Client: The target is an archaeal DUF354 domain-containing protein: MGGLIPTCWVIDHPAHFQLFSPFIRGGHPDDILILTTRSEVQSMFRTREGRIPHRSHFWVDRPVGHEISRLSRFRVSRDRIKKVTKFLRSHPSIQRIIVKGASLELISAKKARIPERVYITDTEVNNIAHRIAKRYATKILLPKSWNNKIYSGFSSDSRVERYSGILPEVYLDIEAGKSARVQAISQIRKEISSSDSSHSKAPVIFHRLIVGGGIHDQKELILYDAWIKNLQVHFVHTKESAIESTDGAWELPIQIAMFDGVLTGSTTTASEAVIHGVPTLLISKAERGFLEEIGQRFPKKLFHWKSSKKEGFDQIIERWLNSIREDINRDMKIYDTRSELEEKIGPFKVLEKWE

The starting minibinder is: MTKKQAKEGLKLLKQVKEENGGDSVEDAFFVILVITALGLETGKLDKELEKLEDKMFDAFDADDDEEAEELYEEIKEYLERVINS

A model of the two together, with the target as the first chain:
């Protein structure tokens, strides 16, 4: 029979789908899903890769959107709790719920009398979610890199267990990234050569600086774009066809490996790129224990710019570009960041207590 | 907590009561969210308000309408004291 536990998996973000899917595939036949109506999650669910066998699922509206009043956000949250509680109660065989950051479902799980309520988080600054988890979770899983100086509310909590590594190390297919990189870079450079010979040998950079993804507002975005416009690189933006694939959102983390470098405001994208061995400039004021860990483990792969001022920016750009050029010159040394940690990585190794 | 923050909190609290169809336990969850939002705006919540928040969570979990109603009044009175101090 094995130790399979009938589990409800909460998929509130595309990265949760990436993270949980291997374990859902090997999970209990009574497993159920709760998914939010984010367009990317819906797209992933409709793909062959996202058609994971499970007993039942329930779609909930996400509690945020465009600018809505604080009271409207609270009302959406209450309605989500009620709907999820009803769904969970209709599946009384479920013994465990697992969430990453999505704490409202812990409330519903408590009301539905689900005995094991697991909260996974790698994001120290998330006070509302953490307060709810402190009341309703039965287990709290944090990375070993969790920085108690940023958030100390879990430091004496007996429900806490720590996992090794960072979450992208659980789900990234490093070998697929290596294969995609060799083929895609050749095609991208061929296209550049046919349209602009002066940039045919320049590094190819995945560019994703957007307002809200580490950038405060449009003025700040324009400022950074002005600071980088004369760099001797070829920027590829998210809209360009070389990134698109048949499985879209499932393939994006692998497609990041195709580039010589990454420029982003997203901590998730940055951590995925670094684990693929791609030198990454992260423009974000975010402070995360896992970013400190990967910066220490891979000092030539993560370049984290936290300032809003120009002082020092040229120096970090130069360090980032030098790392990119070193990788290009060496032809092969950009990938194997994961091999030493493949064993016992991630929150599920802690939960399973291998029988 | 500042008087201005307490006034904003009290305004939200009254809106919750006006818009709900009279279920004190459902109102309790909104009250909890209002208190949590006040804590985020101030950077911390004082111990009296944290204690009231915890009790409101207890009432919400137990579906205890009478306790939720009593706690609503205690929280309202706390905010009014801050405003009037």
């Amino acid at each position: 029979m094995g130790g399979l536990i009938p589990t409800c998996w909460v998929i509130d973000h595309p990265a949760h789908f990436q993270l949980f899917s291997p374990f859902i595939r090997g999970g209990h036949p009574d497993d159920i899903l709760i998914l939010t109506t984010r367009s990317e999650v819906q797209s992933m669910f409709r793909t062959r890769e996202g058609r994971i066998p499970h007993r039942s699922h329930f779609w909930v509206d996400r509690p945020v959107g465009h600018e809505i009043s604080r009271l409207s956000r609270f009302r959406v949250s209450r309605d989500r709790i009620k709907k999820v509680t009803k769904f969970l109660r209709s599946h009384p065989s479920i013994q465990r719920i697992i969430v990453k950051g999505a704490s409202l479902e812990l409330i519903s799980a408590k009301k539905a009398r689900i005995p094991e309520r697991v909260y996974i988080t790698d994001t120290e600054v998330n006070n509302i979610a953490h307060r709810i988890a402190k009341r309703y979770a039965t287990k709290i899983l944090l990375p070993k890199s969790w920085n108690n100086k940023i958030y100390s509310g879990f430091s004496s909590d007996s429900r806490v267990e720590r996992y090794s590594g960072i979450l992208p190390e659980v789900y990234l297919d490093i070998e697929a990234g290596k294969s995609a990189r060799v083929q895609a870079i050749s095609q991208i450079r061929k296209e550049i050569s046919s349209s602009d010979s002066s940039h045919s040998k320049a590094p190819v950079i995945f560019h994703r600086l957007i307002v809200g993804g580490g950038i405060h507002d449009q003025k700040e975005l324009i400022l950074y774009d002005a600071w980088i416009k004369n760099l001797q690189v070829h920027f590829v933006h998210t809209k360009e066809s070389a990134i698109e694939s048949t499985d879209g959102a499932w393939e994006l983390p692998i497609q990041i490996a195709m580039f010589d470098g990454v420029l982003t405001g997203s901590t998730t994208t940055a951590s995925e790129a670094v684990i693929h061995g791609v030198p990454t400039l992260l423009i974000s004021k975010a402070e995360r224990g896992f970013l400190e860990e990967i910066g220490q483990r891979f000092p030539k792969k993560l370049f984290h710019w936290k300032s809003s001022k120009k002082e020092g920016f040229d120096q970090i750009i130069e360090r980032w570009l030098n790392s990119i050029r070193e990788d290009i010159n060496r032809d092969m040394k950009i990938y194997d960041t994961r091999s030493e940690l493949e064993e016992k990585i991630g929150p599920f190794k802690v939960l399973e207590k291998w029988e | 907590m500042t008087k201005k923050q307490a006034k904003e909190g009290l305004k939200l609290l009254k809106q919750v009561k006006e818009e709900n169809g009279g279920d004190s336990v459902e109102d309790a969850f909104f009250v909890i969210l209002v208190i949590t939002a006040l804590g985020l705006e101030t950077g911390k919540l004082d111990k009296e308000l944290e204690k009231l928040e915890d009790k409101m969570f207890d009432a919400f979990d137990a579906d205890d309408d009478e306790e939720a109603e009593e706690l609503y009044e205690e929280i309202k009175e706390y905010l009014e004291r801050v405003i009037n101090s």

Consultant: All structures and binding changes here are computed predictions, not measurements.

Client: How does Ala37Gly/Leu38Gln rate as a change to the binder?

Consultant: Beneficial, most likely, with a large predicted gain. Ala37 rested against target Arg70; in a shifted pose, Gly37 makes a backbone hydrogen bond to target Asn127, perhaps because losing the methyl allows a closer approach. Neither residue at 38 keeps a lasting contact, though the substitutions aren't tested separately. Binder Leu12 gains target Arg70 and Phe74, and binder Asp27 pairs with target Arg78, while binder Glu19 loses its salt bridge to target Arg75. This mutant becomes the running best.

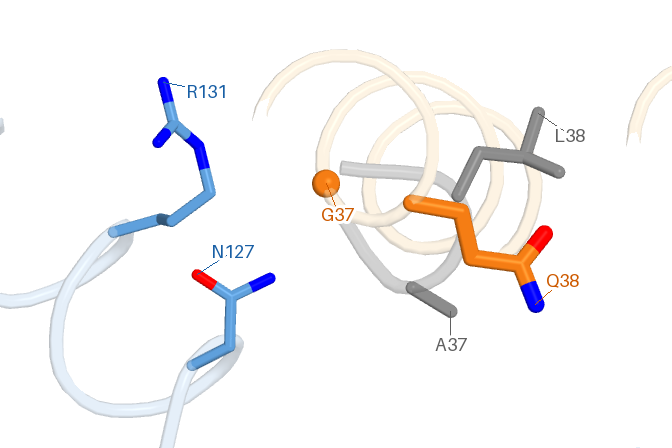
Ala37Gly/Leu38Gln near target Asn127 and Arg131, with the old binder laid onto the new pose, old side chains gray, new ones orange and target residues blue. These views use one predicted model apiece and draw its polar contacts as dashes; the discussion ignores those that don't recur across predictions.

Client: Which direction does binding move with Leu12Arg/Asp54Leu?

Consultant: Sharply downward, in the prediction, with no reliable pose. Leu12 lay against target Arg70 and Phe74, where arginine could meet repulsion. Asp54 only grazed target Arg135.

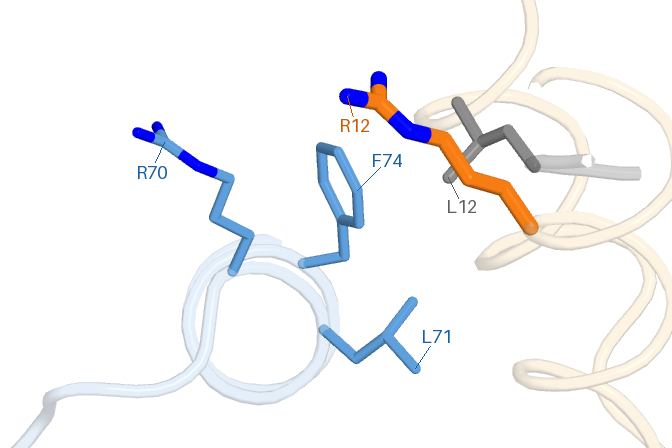
Leu12Arg beside target Arg70, Leu71 and Phe74.

Client: True or false: compared with the running best, Ser24Thr/Phe30Tyr changes binding very little.

Consultant: False; predicted binding deteriorates greatly, and the binder's placement is uncertain. Ser24 had no lasting contact, but Phe30 nestled among target Phe74, Ser77, Arg78, Ile81 and Leu104. An added hydroxyl may be hard to bury there.

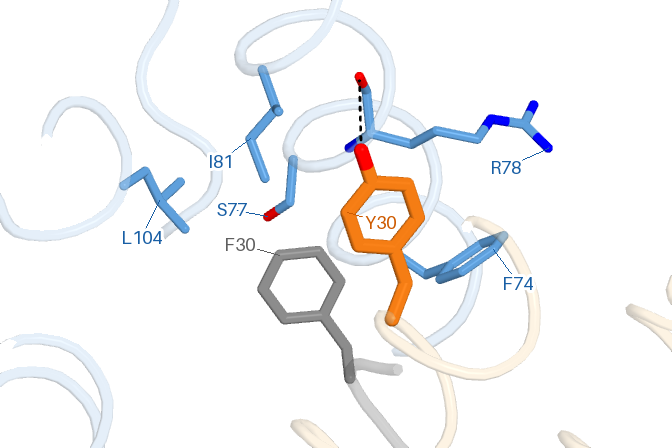
Phe30Tyr among target Phe74, Ser77, Arg78, Ile81 and Leu104.

Client: How would you rate Gln15Ile/Phe57Glu?

Consultant: Very harmful, by prediction, leaving no dependable pose. Gln15 merely brushed target Leu71, whereas Phe57 pressed against target Arg135 and Tyr136. Glutamate could complement the arginine's charge but probably cannot replace the ring's broad surface.

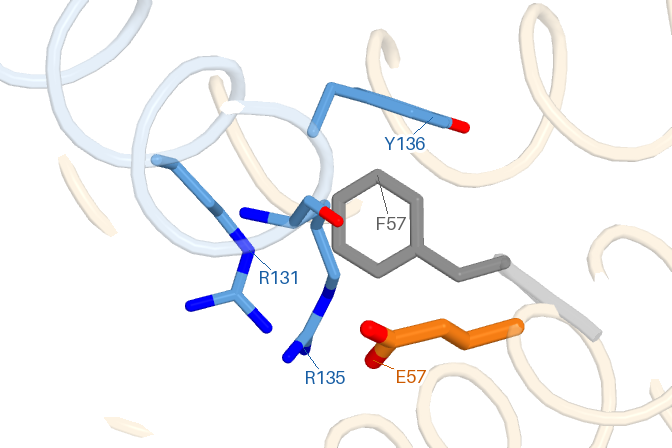
Phe57Glu near target Arg131, Arg135 and Tyr136.

Client: Which way does binding go with Phe30Tyr/Asp61Ser?

Consultant: Far downward, as modelled, with no settled pose. Besides the hydroxyl at 30, this removes Asp61, which formed a salt bridge with target Arg135 and hydrogen-bonded to target Tyr136. Serine is shorter and uncharged.

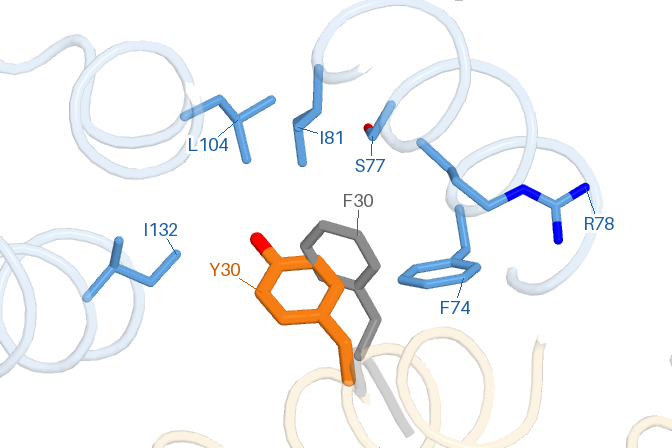
Phe30Tyr with target Phe74, Arg78, Ile81, Leu104 and Ile132.

Client: True or false: Val31Phe/Gly37Asn makes little difference.

Consultant: False; computed binding is much worse. Val31 sat against target Phe74, which the larger Phe31 only skims. Asn37 rests on target Ile128 in place of glycine's backbone bond to target Asn127, and binder Leu33 loses that isoleucine. The added bulk may disturb the helix's seating.

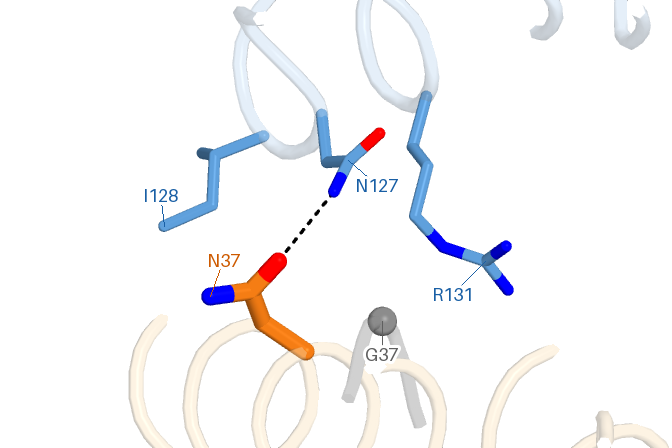
Gly37Asn beside target Asn127, Ile128 and Arg131.

Client: Rate Val16Met/Phe60Val for its effect on binding.

Consultant: Strongly harmful, the prediction says, and no clear pose emerges. Val16 had only glancing contact with target Leu71. Phe60 covered target Ile107 and Lys111, which valine may be too short to reach.

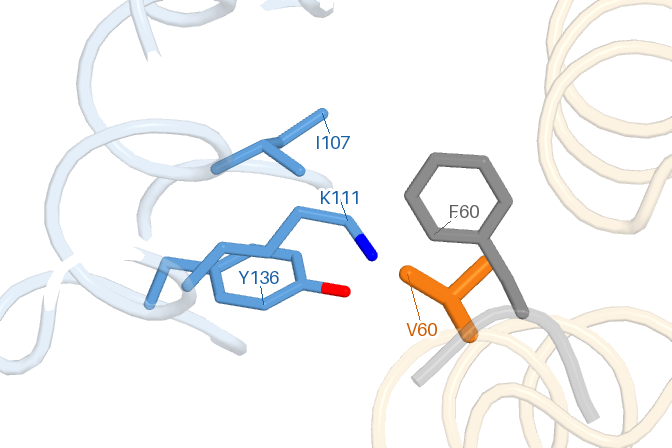
Phe60Val near target Ile107, Lys111 and Tyr136.

Client: Where does Glu26Asp/Phe57Arg take binding?

Consultant: Steeply downward in the prediction, without a trustworthy pose. Glu26 lay along target Arg78 and paired with target Lys82, and aspartate has less reach. Arg57 would replace aromatic packing with a positive charge beside target Arg135. Either could hurt.

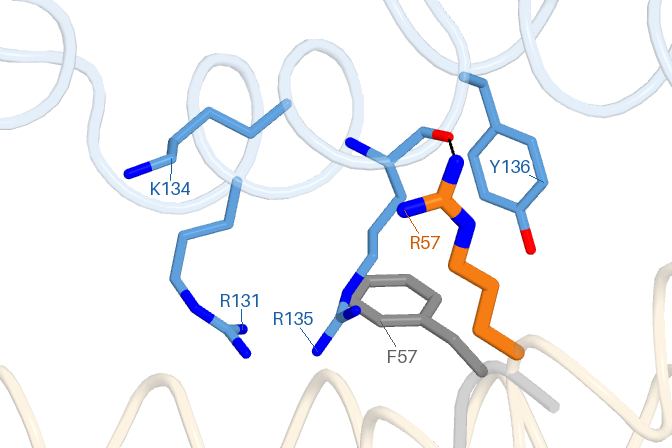
Phe57Arg near target Arg131, Lys134, Arg135 and Tyr136.

Client: True or false: Gln15Glu/Phe30Tyr leaves binding about the same.

Consultant: False; expected binding falls a long way, and the pose is unresolved. Gln15 hardly met target Leu71. Phe30Tyr has now fared badly with three different partners, suggesting that its pocket disfavors the hydroxyl, although it never appears alone.

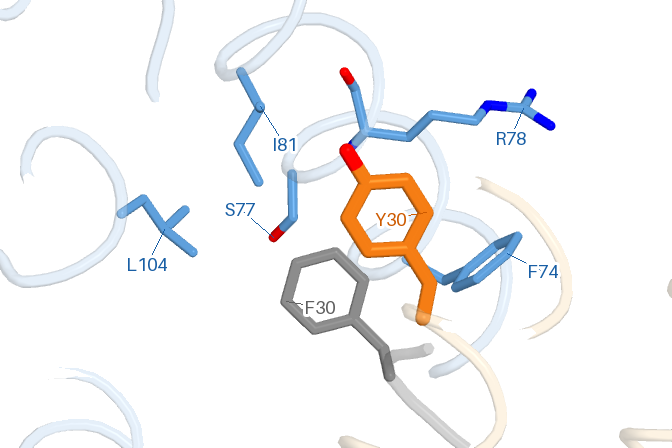
Phe30Tyr surrounded by target Phe74, Ser77, Arg78, Ile81 and Leu104.

Client: What rating does Val34Met/Glu53Lys get?

Consultant: Harmful, most likely, with a large predicted loss and no reliable placement. Val34 sat on target Phe74, where methionine may crowd. Glu53 formed a salt bridge with target Arg131, which lysine would tend to repel.

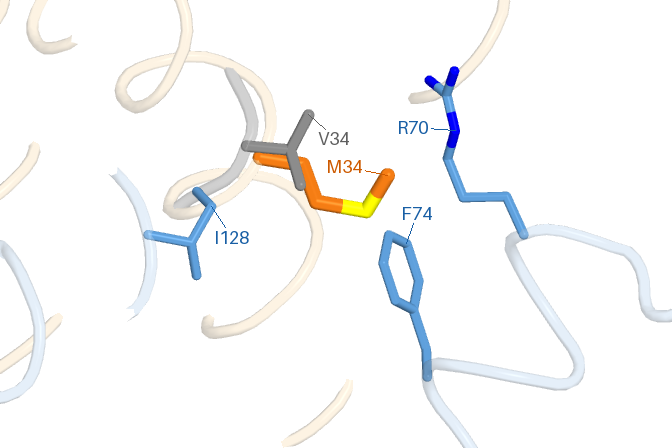
Val34Met, laid onto the earlier design's pose, near target Arg70, Phe74 and Ile128.

Client: In which direction does Asn20Trp/Val31Ser move binding?

Consultant: Downward, by a wide computed margin. Trp20 trades asparagine's hydrogen bond to target Arg75 for packing against target Leu71, Phe74 and Arg75. But Ser31 keeps little of valine's contact with target Phe74, and binder Leu33 and Gly37 lose target Ile128 and Asn127, respectively. Those losses may outweigh the new packing.

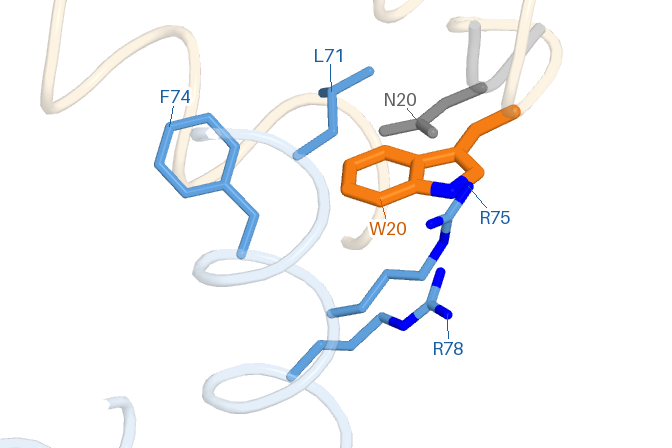
Asn20Trp beside target Leu71, Phe74, Arg75 and Arg78.

Client: True or false: Leu33Ser/Gly37His changes binding very little.

Consultant: False; modelled binding deteriorates severely, with no credible pose. Leu33 fitted against target Ile128 and Ile132, a nonpolar patch ill suited to serine. Histidine may obstruct the approach to target Asn127 that glycine allowed.

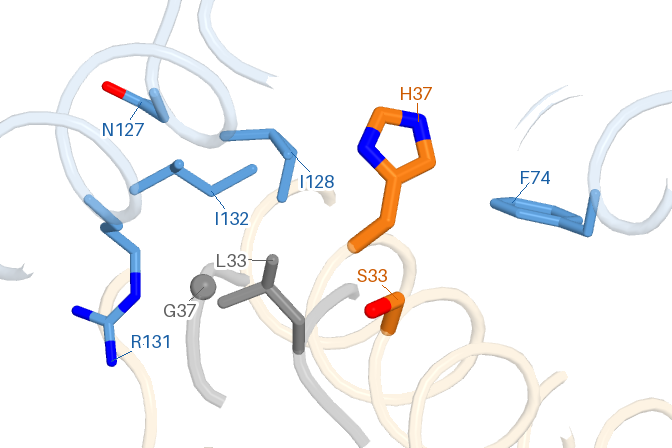
Leu33Ser/Gly37His near target Phe74, Asn127, Ile128, Arg131 and Ile132.

Client: How do you rate Leu40Glu/Phe60Tyr?

Consultant: Beneficial, most likely, and the predicted gain is large. Leu40 simply leaned on target Arg131. Glu40 keeps that contact and adds a salt bridge to it, packing and a hydrogen bond with target Tyr151, and a backbone hydrogen bond to target Asn127. Binder Thr42 now bonds backbone to backbone with target Ser152. Tyr60 covers target Ile107 and Lys111 as phenylalanine did. The new contacts cluster in the loop, but neither substitution is isolated, and both join the running best.

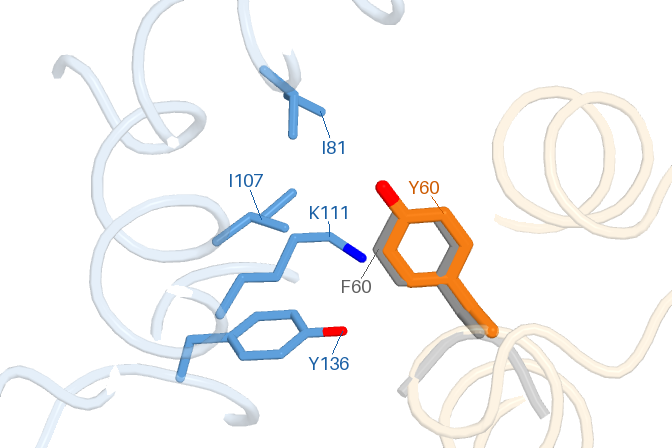
Phe60Tyr near target Ile81, Ile107, Lys111 and Tyr136.

Client: Which way does Phe29Val/Glu50Arg move binding?

Consultant: Far downward, according to the prediction. Phe29 reached target Ile107, while Val29 holds no stable contact. Glu50 only brushed target Arg131, but Arg50 brings a like charge close to it. Lost packing and repulsion may both contribute.

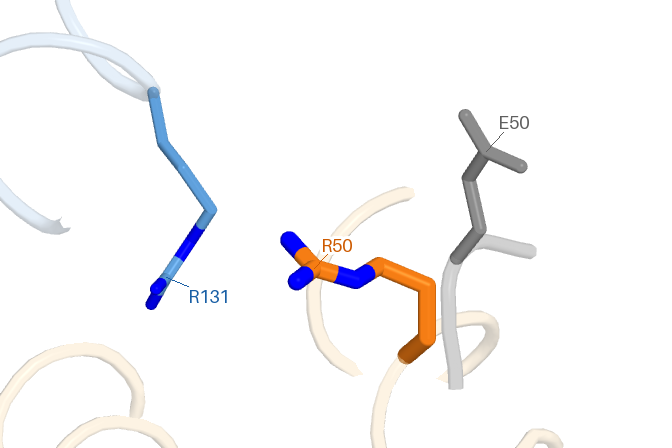
Glu50Arg beside target Arg131.

Client: True or false: Glu40Gly/Gly43Asp hardly alters binding.

Consultant: False; predicted binding drops heavily. Gly40 gives up glutamate's contacts with target Asn127, Arg131 and Tyr151. Gly43 skimmed target Tyr151, Ser152 and Gly153, whereas Asp43 finds no steady partner. Binder Thr42 also loses its backbone pairing with target Ser152, suggesting that the loop has come loose.

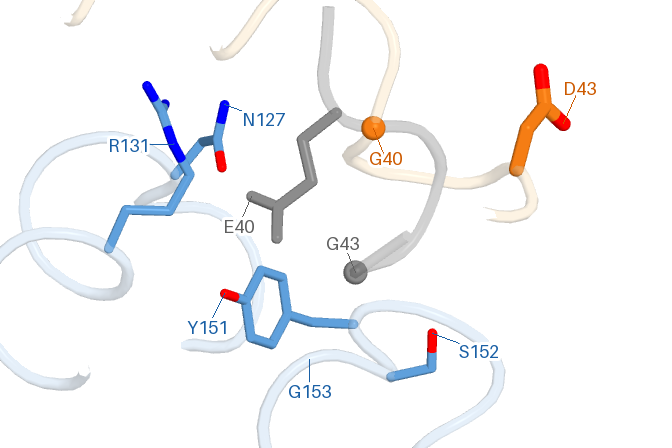
Glu40Gly/Gly43Asp near target Asn127, Arg131, Tyr151, Ser152 and Gly153.

Client: Rate Thr42Trp/Asp61Gln as a modification.

Consultant: Very harmful, as computed, with no dependable pose. Thr42 held target Ser152 through backbone bonding, which tryptophan could in principle keep, so that contact alone doesn't explain the result. Gln61 lacks the charge that paired Asp61 with target Arg135.

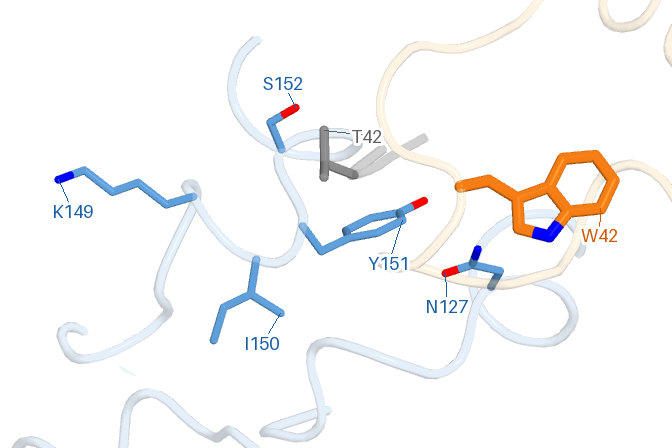
Thr42Trp, laid onto the earlier design's pose, near target Asn127, Lys149, Ile150, Tyr151 and Ser152.

Client: Which design comes out best overall?

Consultant: The one carrying Ala37Gly/Leu38Gln/Leu40Glu/Phe60Tyr, predicted to bind far better than the start, with a confidently modelled interface: MTKKQAKEGLKLLKQVKEENGGDSVEDAFFVILVITGQGEETGKLDKELEKLEDKMFDAYDADDDEEAEELYEEIKEYLERVINS

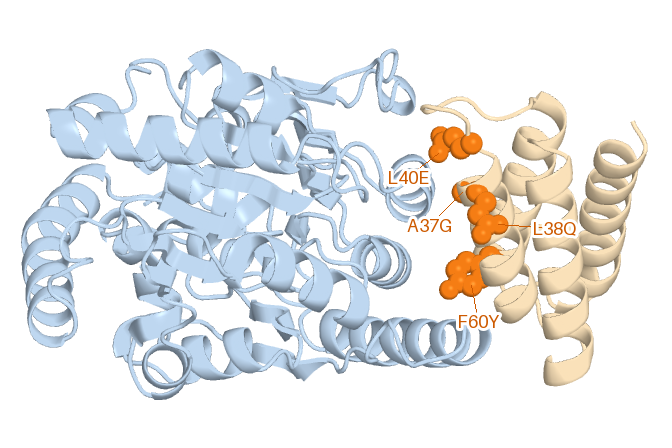
The whole final complex, with the target pale blue, the binder pale orange and side chains that differ from the start as orange spheres.

Client: What does this target want from a binder?

Consultant: The substitutions came in pairs, so each position's role is an inference. The predictions favor a nonpolar center: binder Phe30 against target Phe74 and Ile81, binder Leu12 and Val34 on that same phenylalanine, and binder Leu33 on target Ile128 and Ile132. They favor aromatic rings at binder positions 29 and 60, by target Ile107, and at 57, over target Arg135 and Tyr136.

Around that center, they favor acidic side chains facing positive charges: binder Glu26 to target Lys82, binder Asp27 to target Arg78, binder Glu40 and Glu53 to target Arg131, and binder Asp58 and Asp61 to target Arg135. Glycine suits binder position 37, next to target Asn127, followed by a loop that hydrogen-bonds to target Tyr151 and Ser152.

On the binder, they argue against tyrosine at 30, bulk at 37, shrinking the nonpolar side chains that pack, removing salt-bridging acids, and placing positive charges beside the target's arginines.